The target was a bacterial peroxiredoxin.

Target sequence: METDKKGLSIIFHSGSYDRMYHGFSIVLVALALGREVRCFFTYWALQYLVKGKSVFQLNEEGQIHRKLLEDHMKKGHIQEISEILTQAKAMGAKFYVCTNSMGLLNISRDELVNEVDKSMGLTTFLAETGHDQILFI

Starting nanobody, numbered sequentially along the chain: QVQLQESGGGLVQAGGSLRLSCAASGNIRSIDSMGWYRQAPGKEREFVAGIIDGGLYYADSVKGRFTISRDNAKNTVYLQMNSLKPEDTAVYYCAAVNFSRLKLYWGQGTQVTVSS

Backbone model:
Amino acid sequence: METDKKGLSIIFHSGSYDRMYHGFSIVLVALALGREVRCFFTYWALQYLVKGKSVFQLNEEGQIHRKLLEDHMKKGHIQEISEILTQAKAMGAKFYVCTNSMGLLNISRDELVNEVDKSMGLTTFLAETGHDQILFI
Amino acid sequence: QVQLQESGGGLVQAGGSLRLSCAASGNIRSIDSMGWYRQAPGKEREFVAGIIDGGLYYADSVKGRFTISRDNAKNTVYLQMNSLKPEDTAVYYCAAVNFSRLKLYWGQGTQVTVSS
């Protein structure tokens, strides 16, 4: 009963499925613990928020495990990120997108899934989350 | 592959008590956490209480008034709600989470109405 239930803020930068998936494992656990969770999507992570896009991308170190991951996904052992986004939102996650990254990638808000709560700059995000634990993924 | 069935909702006077139950069936070995959420008219669904590995977690608005517990033999989670206030009026949903597969399961919800 101390000040231990601080929010969790996660900056998603990576475009690789494995980092996104594990990042969302942290999100769902934190939400199940009753913590407030704010996700800030930047750069390559934005691709997972584009409407109608099924994304399964791996970086160089992940490529040697592609078949393993695809087999697990086919068997339902792991899920597409789009399904996980919906579930995290249903548990109360807040999804923010970096306006600079949107501009860099020529992505407008109407191209992004409805789960996105708002767009903002990094300055605003850090100012609003100053008391959170912060993770960069 | 997990089904959740809530029960125990109803109408109660302010200051009263209710006990909600949530029975899990199906692939229950895959459940890592269970908990309760609620949604009042016109508001977003919010966390109420949860159990993970025997640890108990509560929203600030219900601490000291609500108690979550689990009967592992029956795969049932309970929410004892005491000192109810009109602000507790909502549909209460049971949720179960599988962390390794990142799968979330919801019950159908049970209405709790607290009259003044």
């Amino acid at each position: 009963m101390e000040t231990d239930k601080k929010g969790l803020s996660i900056i998603f930068h990576s475009g690789s499925y494995d980092r996104m998936y594990h990042g969302f494992s942290i999100v769902l656990v934190a939400l199940a613990l009753g913590r407030e969770v704010r996700c800030f999507f930047t750069y390559w992570a934005l691709q997972y928020l584009v409407k109608g896009k099924s994304v399964f991308q791996l970086n160089e170190e992940g490529q040697i495990h592609r078949k393993l991951l695809e087999d697990h996904m086919k068997k339902g052992h792991i899920q597409e990120i789009s399904e996980i986004l919906t579930q995290a939102k249903a548990m109360g996650a807040k999804f923010y997108v970096c306006t600079n990254s949107m501009g860099l990638l020529n992505i407008s808000r109407d191209e992004l899934v409805n789960e996105v709560d708002k767009s903002m700059g990094l300055t605003t995000f850090l100012a609003e989350t100053g008391h959170d634990q912060i993770l960069f993924i | 592959q997990v089904q959740l069935q809530e029960s125990g909702g109803g109408l109660v006077q302010a200051g009263g008590s209710l006990r909600l139950s949530c029975a899990a069936s199906g692939n229950i070995r895959s459940i890592d956490s269970m908990g309760w959420y609620r949604q009042a008219p016109g508001k977003e669904r919010e966390f109420v209480a949860g159990i993970i590995d025997g640890g108990l977690y509560y929203a600030d608005s219900v601490k000291g008034r609500f108690t979550i517990s689990r009967d592992n033999a029956k795969n049932t989670v309970y929410l004892q709600m005491n000192s109810l206030k009109p602000e507790d009026t909502a549909v209460y949903y049971c949720a179960a989470v599988n962390f390794s597969r990142l799968k979330l399961y919801w019950g159908q919800g049970t209405q709790v109405t607290v009259s003044s």

All structures and binding outcomes here were computed predictions, and none was measured at the bench.

## Candidate 1

If R to P at position 101 and L to F at position 102 were made together in the binder's CDR3, binding would probably be compromised. F102 kept the leucine's contacts with target Y21, F24, S25, L28 and I84, a largely hydrophobic pocket, and added backbone hydrogen bonds to Q79 and Q87. However, P101 only grazed target H77, where the arginine had rested, and binder positions 100 and 101 lost their backbone hydrogen bonds to Y21. Proline restricts the backbone and lacks an amide hydrogen, which may have disturbed the loop.

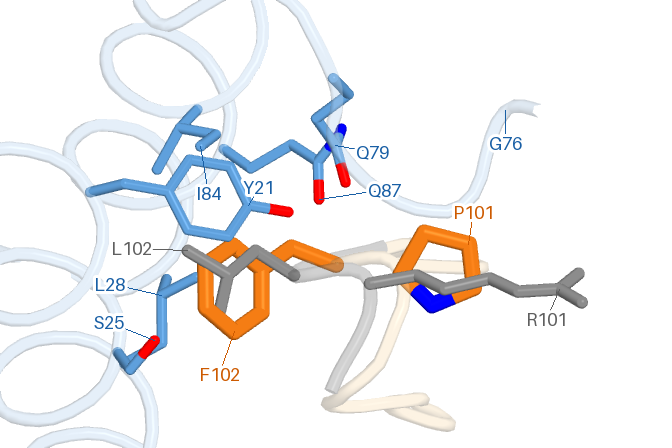
R101P and L102F near target Y21, L28, Q79 and I84, with old side chains gray, new ones orange and target residues blue. In every panel, a dashed line is a polar contact in that particular model; the discussion ignores those that don't recur across predictions.

## Candidate 2

For F to L at position 99 with L to I at position 102, the predicted direction of binding was sharply downward. In the parent sequence, F99 lay against V29 and A32 on a target helix, and L102 occupied the neighboring pocket. The variant could not be placed reliably, so its contacts were unknown. Both replacements were hydrophobic, suggesting that side-chain shape also mattered.

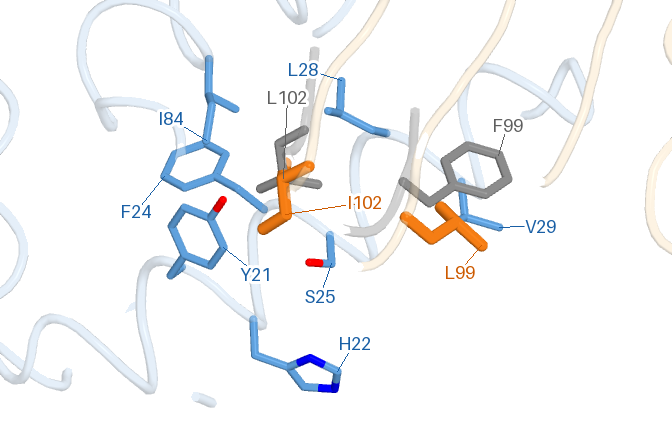
F99L and L102I with target Y21, F24, L28 and V29.

## Candidate 3

Binding-wise, the variant with F to G at position 99 and S to D at position 100 was predicted to be severely impaired. No trustworthy binding arrangement emerged. Glycine removed the ring that had covered target V29 and A32, while aspartate put a charge where S100 had made a backbone hydrogen bond to Y21. Either could have been costly.

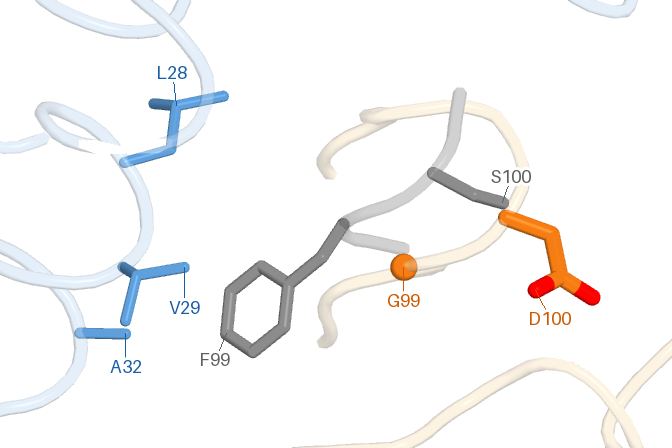
F99G and S100D laid onto the parent's pose, beside target L28, V29 and A32.

## Candidate 4

F to S at position 99 with L to I at position 102 drew a predicted call of far worse. The binder's placement was again too uncertain to read. A small polar serine seemed a poor substitute for phenylalanine against target V29 and A32, but the isoleucine, shared with candidate 2, remained an equal suspect.

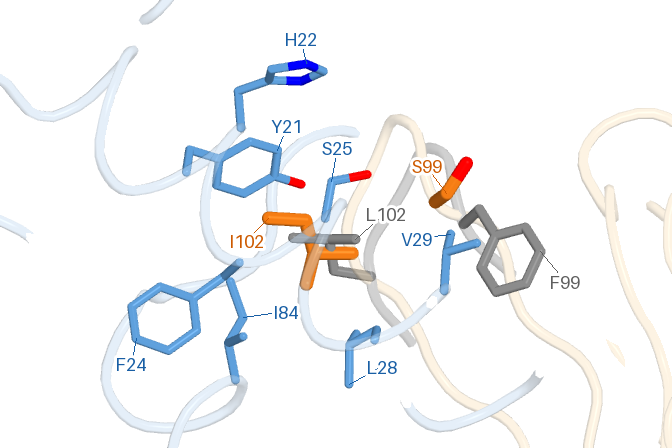
F99S and L102I with target Y21, F24, L28 and V29.

## Candidate 5

With Y to H at position 57 and S to T at position 100, binding would probably be improved. H57, in CDR2, lay against target L33 as the tyrosine had, and T100 kept the backbone hydrogen bond to Y21. Threonine's branched side chain might have steadied CDR3, but the contacts did not explain the gain. Both changes entered the parent sequence.

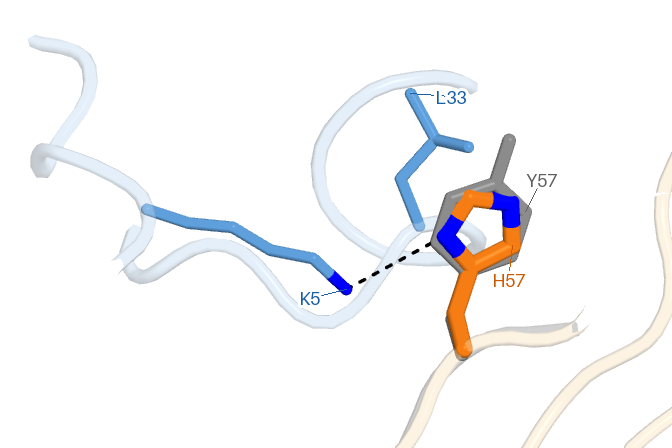
Y57H with target K5 and L33.

## Candidate 6

Taken together, T to R at position 100, L to E at position 102 and L to I at position 104 sent predicted binding steeply downward. R100 lost the backbone hydrogen bond to target Y21. E102 stayed in the pocket, hydrogen bonding to S25 and, through its backbone, to Q79, while I104 preserved the contacts with Q87 and M91. Binder Y58 also gained a backbone hydrogen bond to target K5. The new bonds may not have repaid the cost of burying a carboxylate among hydrophobic residues, though the arginine could also have contributed.

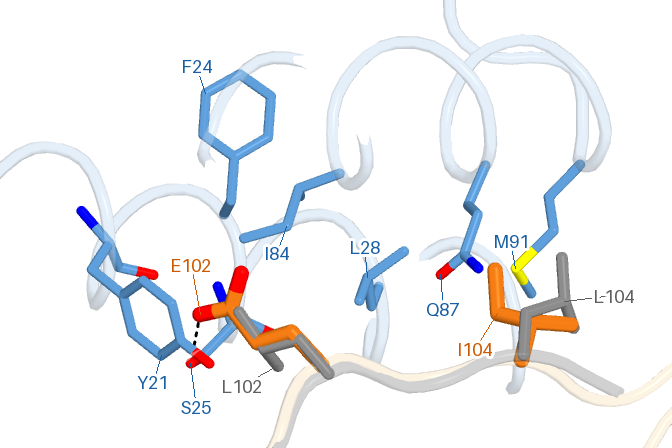
L102E and L104I with target F24, S25, L28, Q87 and M91.

## Candidate 7

The variant with L to K at position 102 and L to I at position 104 was essentially unchanged in predicted binding. K102 retained the pocket contacts and hydrogen bonded to target S25 and, through its backbone, Q79. I104 additionally reached L28, while binder R101 lost its backbone bond to Y21. Lysine's long hydrocarbon stem may have stood in for leucine. The result made I104 an unlikely sole cause of candidate 6's drop, but the parent sequence was kept.

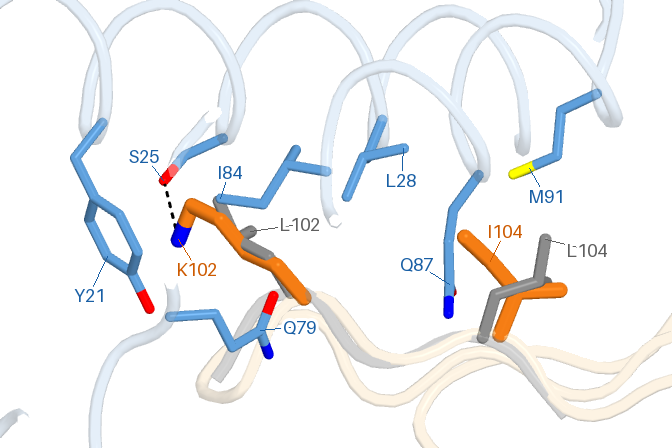
L102K and L104I with target S25, L28, Q79, Q87 and M91.

## Candidate 8

For S to A at position 33, H to Y at position 57 and L to V at position 104, the computed call was better. Binder A33, in CDR1, only brushed target A32, as the serine had. The restored Y57 lay against L33, and V104 kept the backbone hydrogen bond to Q87 and the packing against Q87 and M91. These similar contacts left the gain unexplained, although histidine was evidently not required at position 57. This became the parent sequence, with T100 retained.

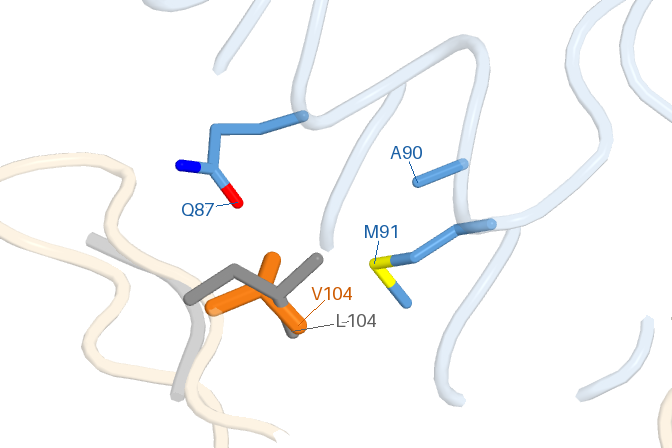
L104V with target Q87, A90 and M91.

## Candidate 9

If R to S at position 29 and T to K at position 100 were introduced, binding would probably be left much as it was. Binder position 29, in CDR1, had no persistent target contact with either residue. K100 preserved the hydrogen bond to target Y21, plausibly because the backbone made it. Neither change was carried forward.

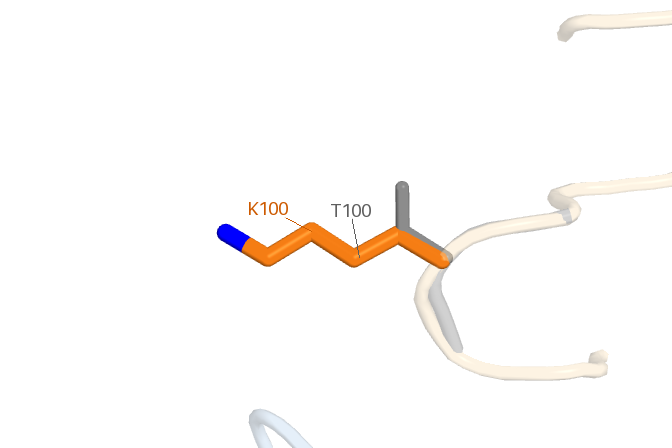
T100K, with no target residue near enough to be drawn.

## Candidate 10

With F to V at position 99 and R to S at position 101, predicted binding moved downward. V99 still touched target V29 but no longer reached A32. S101 gave up the arginine's packing against H77 and formed backbone hydrogen bonds to Y21 and Q79. Both side chains were smaller, and the lost surface contact may have outweighed the new bonds.

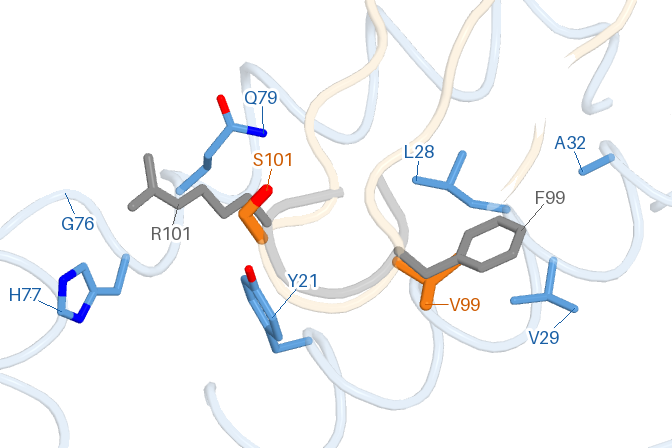
F99V and R101S with target Y21, V29, A32, H77 and Q79.

## Candidate 11

Changing Y to F at position 57, F to L at position 99 and L to M at position 102 gave a variant with impaired predicted binding. F57 kept target L33 and added M1, and M102 held the same pocket contacts as leucine. L99, however, reached V29 without A32, and binder T100 lost its backbone hydrogen bond to Y21. The missing A32 contact echoed candidate 10, hinting that the ring at position 99 spanned the helix better.

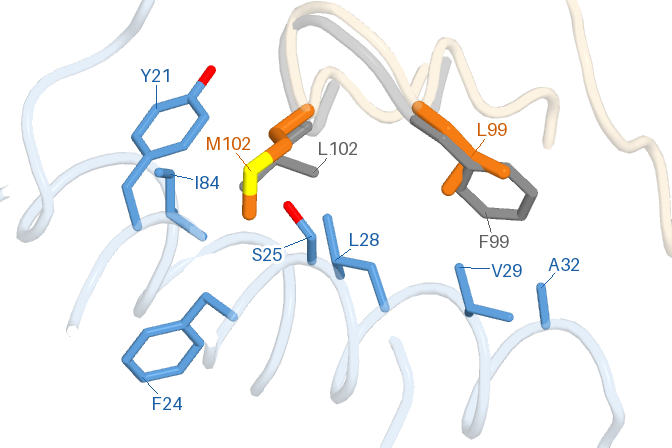
F99L and L102M with target Y21, F24, L28, V29 and A32.

## Candidate 12

R to S at position 29 with K to I at position 103 was called about even in predicted binding. Binder position 29 again made no lasting contact. K103 had only skimmed target Q79 and Q87, whereas I103 settled against Q79. Hydrophobic contact with this polar loop residue apparently added little, and the parent sequence stayed.

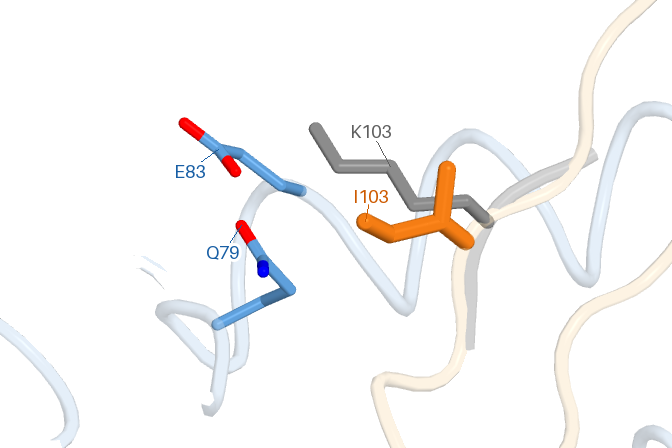
K103I with target Q79 and E83.

## Candidate 13

Were Y to F at position 57, T to Q at position 100 and L to K at position 102 combined, binding would probably be weakened. F57 still met target L33, and Q100 kept the backbone bond to Y21. K102 sat in the pocket, bonding to S25 and Q79 as in candidate 7, where it had been tolerated in a different background. No lost contact accounted for the decline, though F57 had also appeared in candidate 11.

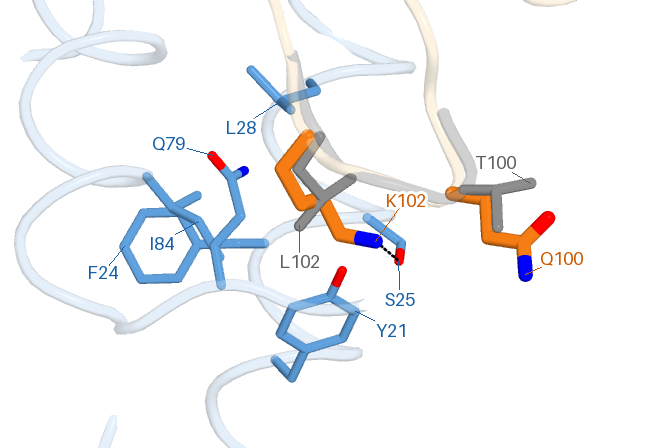
T100Q and L102K with target Y21, S25, L28 and Q79.

## Candidate 14

For I to V at position 52, F to L at position 99 and L to V at position 102, the computed direction of binding was downward. V52, in CDR2, touched target A32 as well as L33. L99 contacted S25 and V29 but lost A32, and V102 kept the pocket contacts. Binder V97 and V104 reached L28, and framework Y37 hydrogen bonded to the backbone of target L31. Despite these additions, the smaller side chains may have filled the interface less snugly.

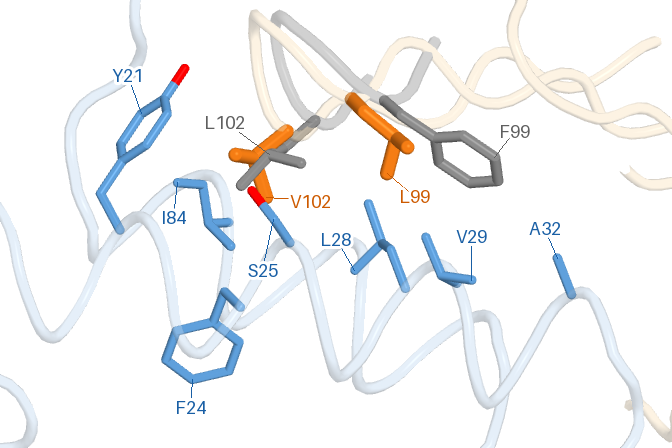
F99L and L102V with target F24, S25, L28, V29 and A32.

## Candidate 15

The variant with I to P at position 52, Y to F at position 57 and V to T at position 97 was predicted to bind far more weakly. P52 and F57 both remained against target L33, but T97, in CDR3, nearly lost the valine's contact with M91. A hydroxyl beside that methionine, or a proline straining CDR2, could have been responsible.

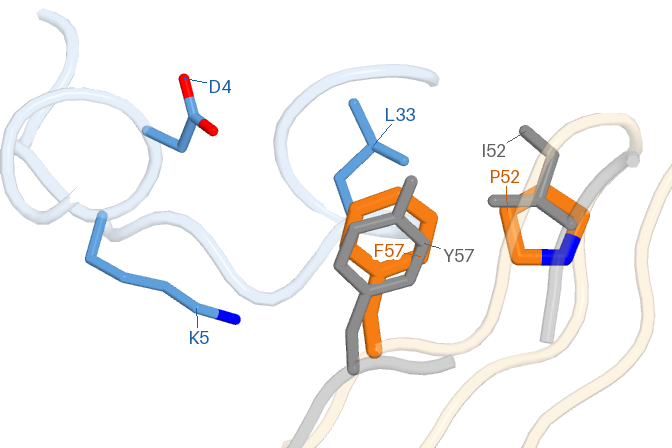
I52P and Y57F with target D4, K5 and L33.

## What the predictions favored

Candidate 8 was the best design overall, with better predicted binding than the start and a moderately confident modelled interface. Its net changes were S to A at position 33, S to T at position 100 and L to V at position 104, none tested alone.

Final sequence: QVQLQESGGGLVQAGGSLRLSCAASGNIRSIDAMGWYRQAPGKEREFVAGIIDGGLYYADSVKGRFTISRDNAKNTVYLQMNSLKPEDTAVYYCAAVNFTRLKVYWGQGTQVTVSS

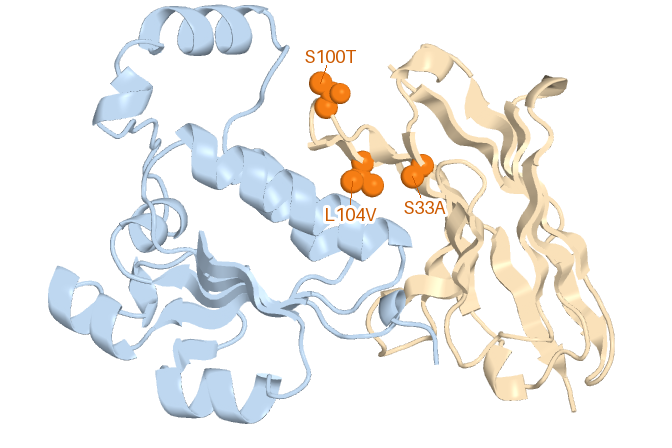
The final complex, with the target pale blue, the binder pale orange and side chains that differ from the start as orange spheres.

The predictions favored hydrophobic cover of the target's helices, led by CDR3. Binder F99 spanned target V29 and A32, and every candidate that replaced it fared worse, although always with other changes. Leucine suited position 102, in the pocket of Y21, F24, S25, L28 and I84, where lysine was tolerated once and nothing proved better. Around target M91, the favored arrangement was valine at binder positions 97 and 104 alongside framework Y37 and W106. Target L33 was covered by binder I52 and by tyrosine or histidine at position 57.

Polar contacts completed the modelled interface. The backbones of binder T100 and V104 bonded to target Y21 and Q87, R101 rested against H77, and framework E44 and D60 formed salt bridges with K94 and K5. Binder positions 29 and 103 appeared permissive.

The predictions argued against a smaller residue at position 99, glutamate or isoleucine at 102, proline at 52 or 101, threonine at 97 and phenylalanine at 57, though each was seen only in combination. They favored preserving the hydrophobic fit over trading it for extra hydrogen bonds.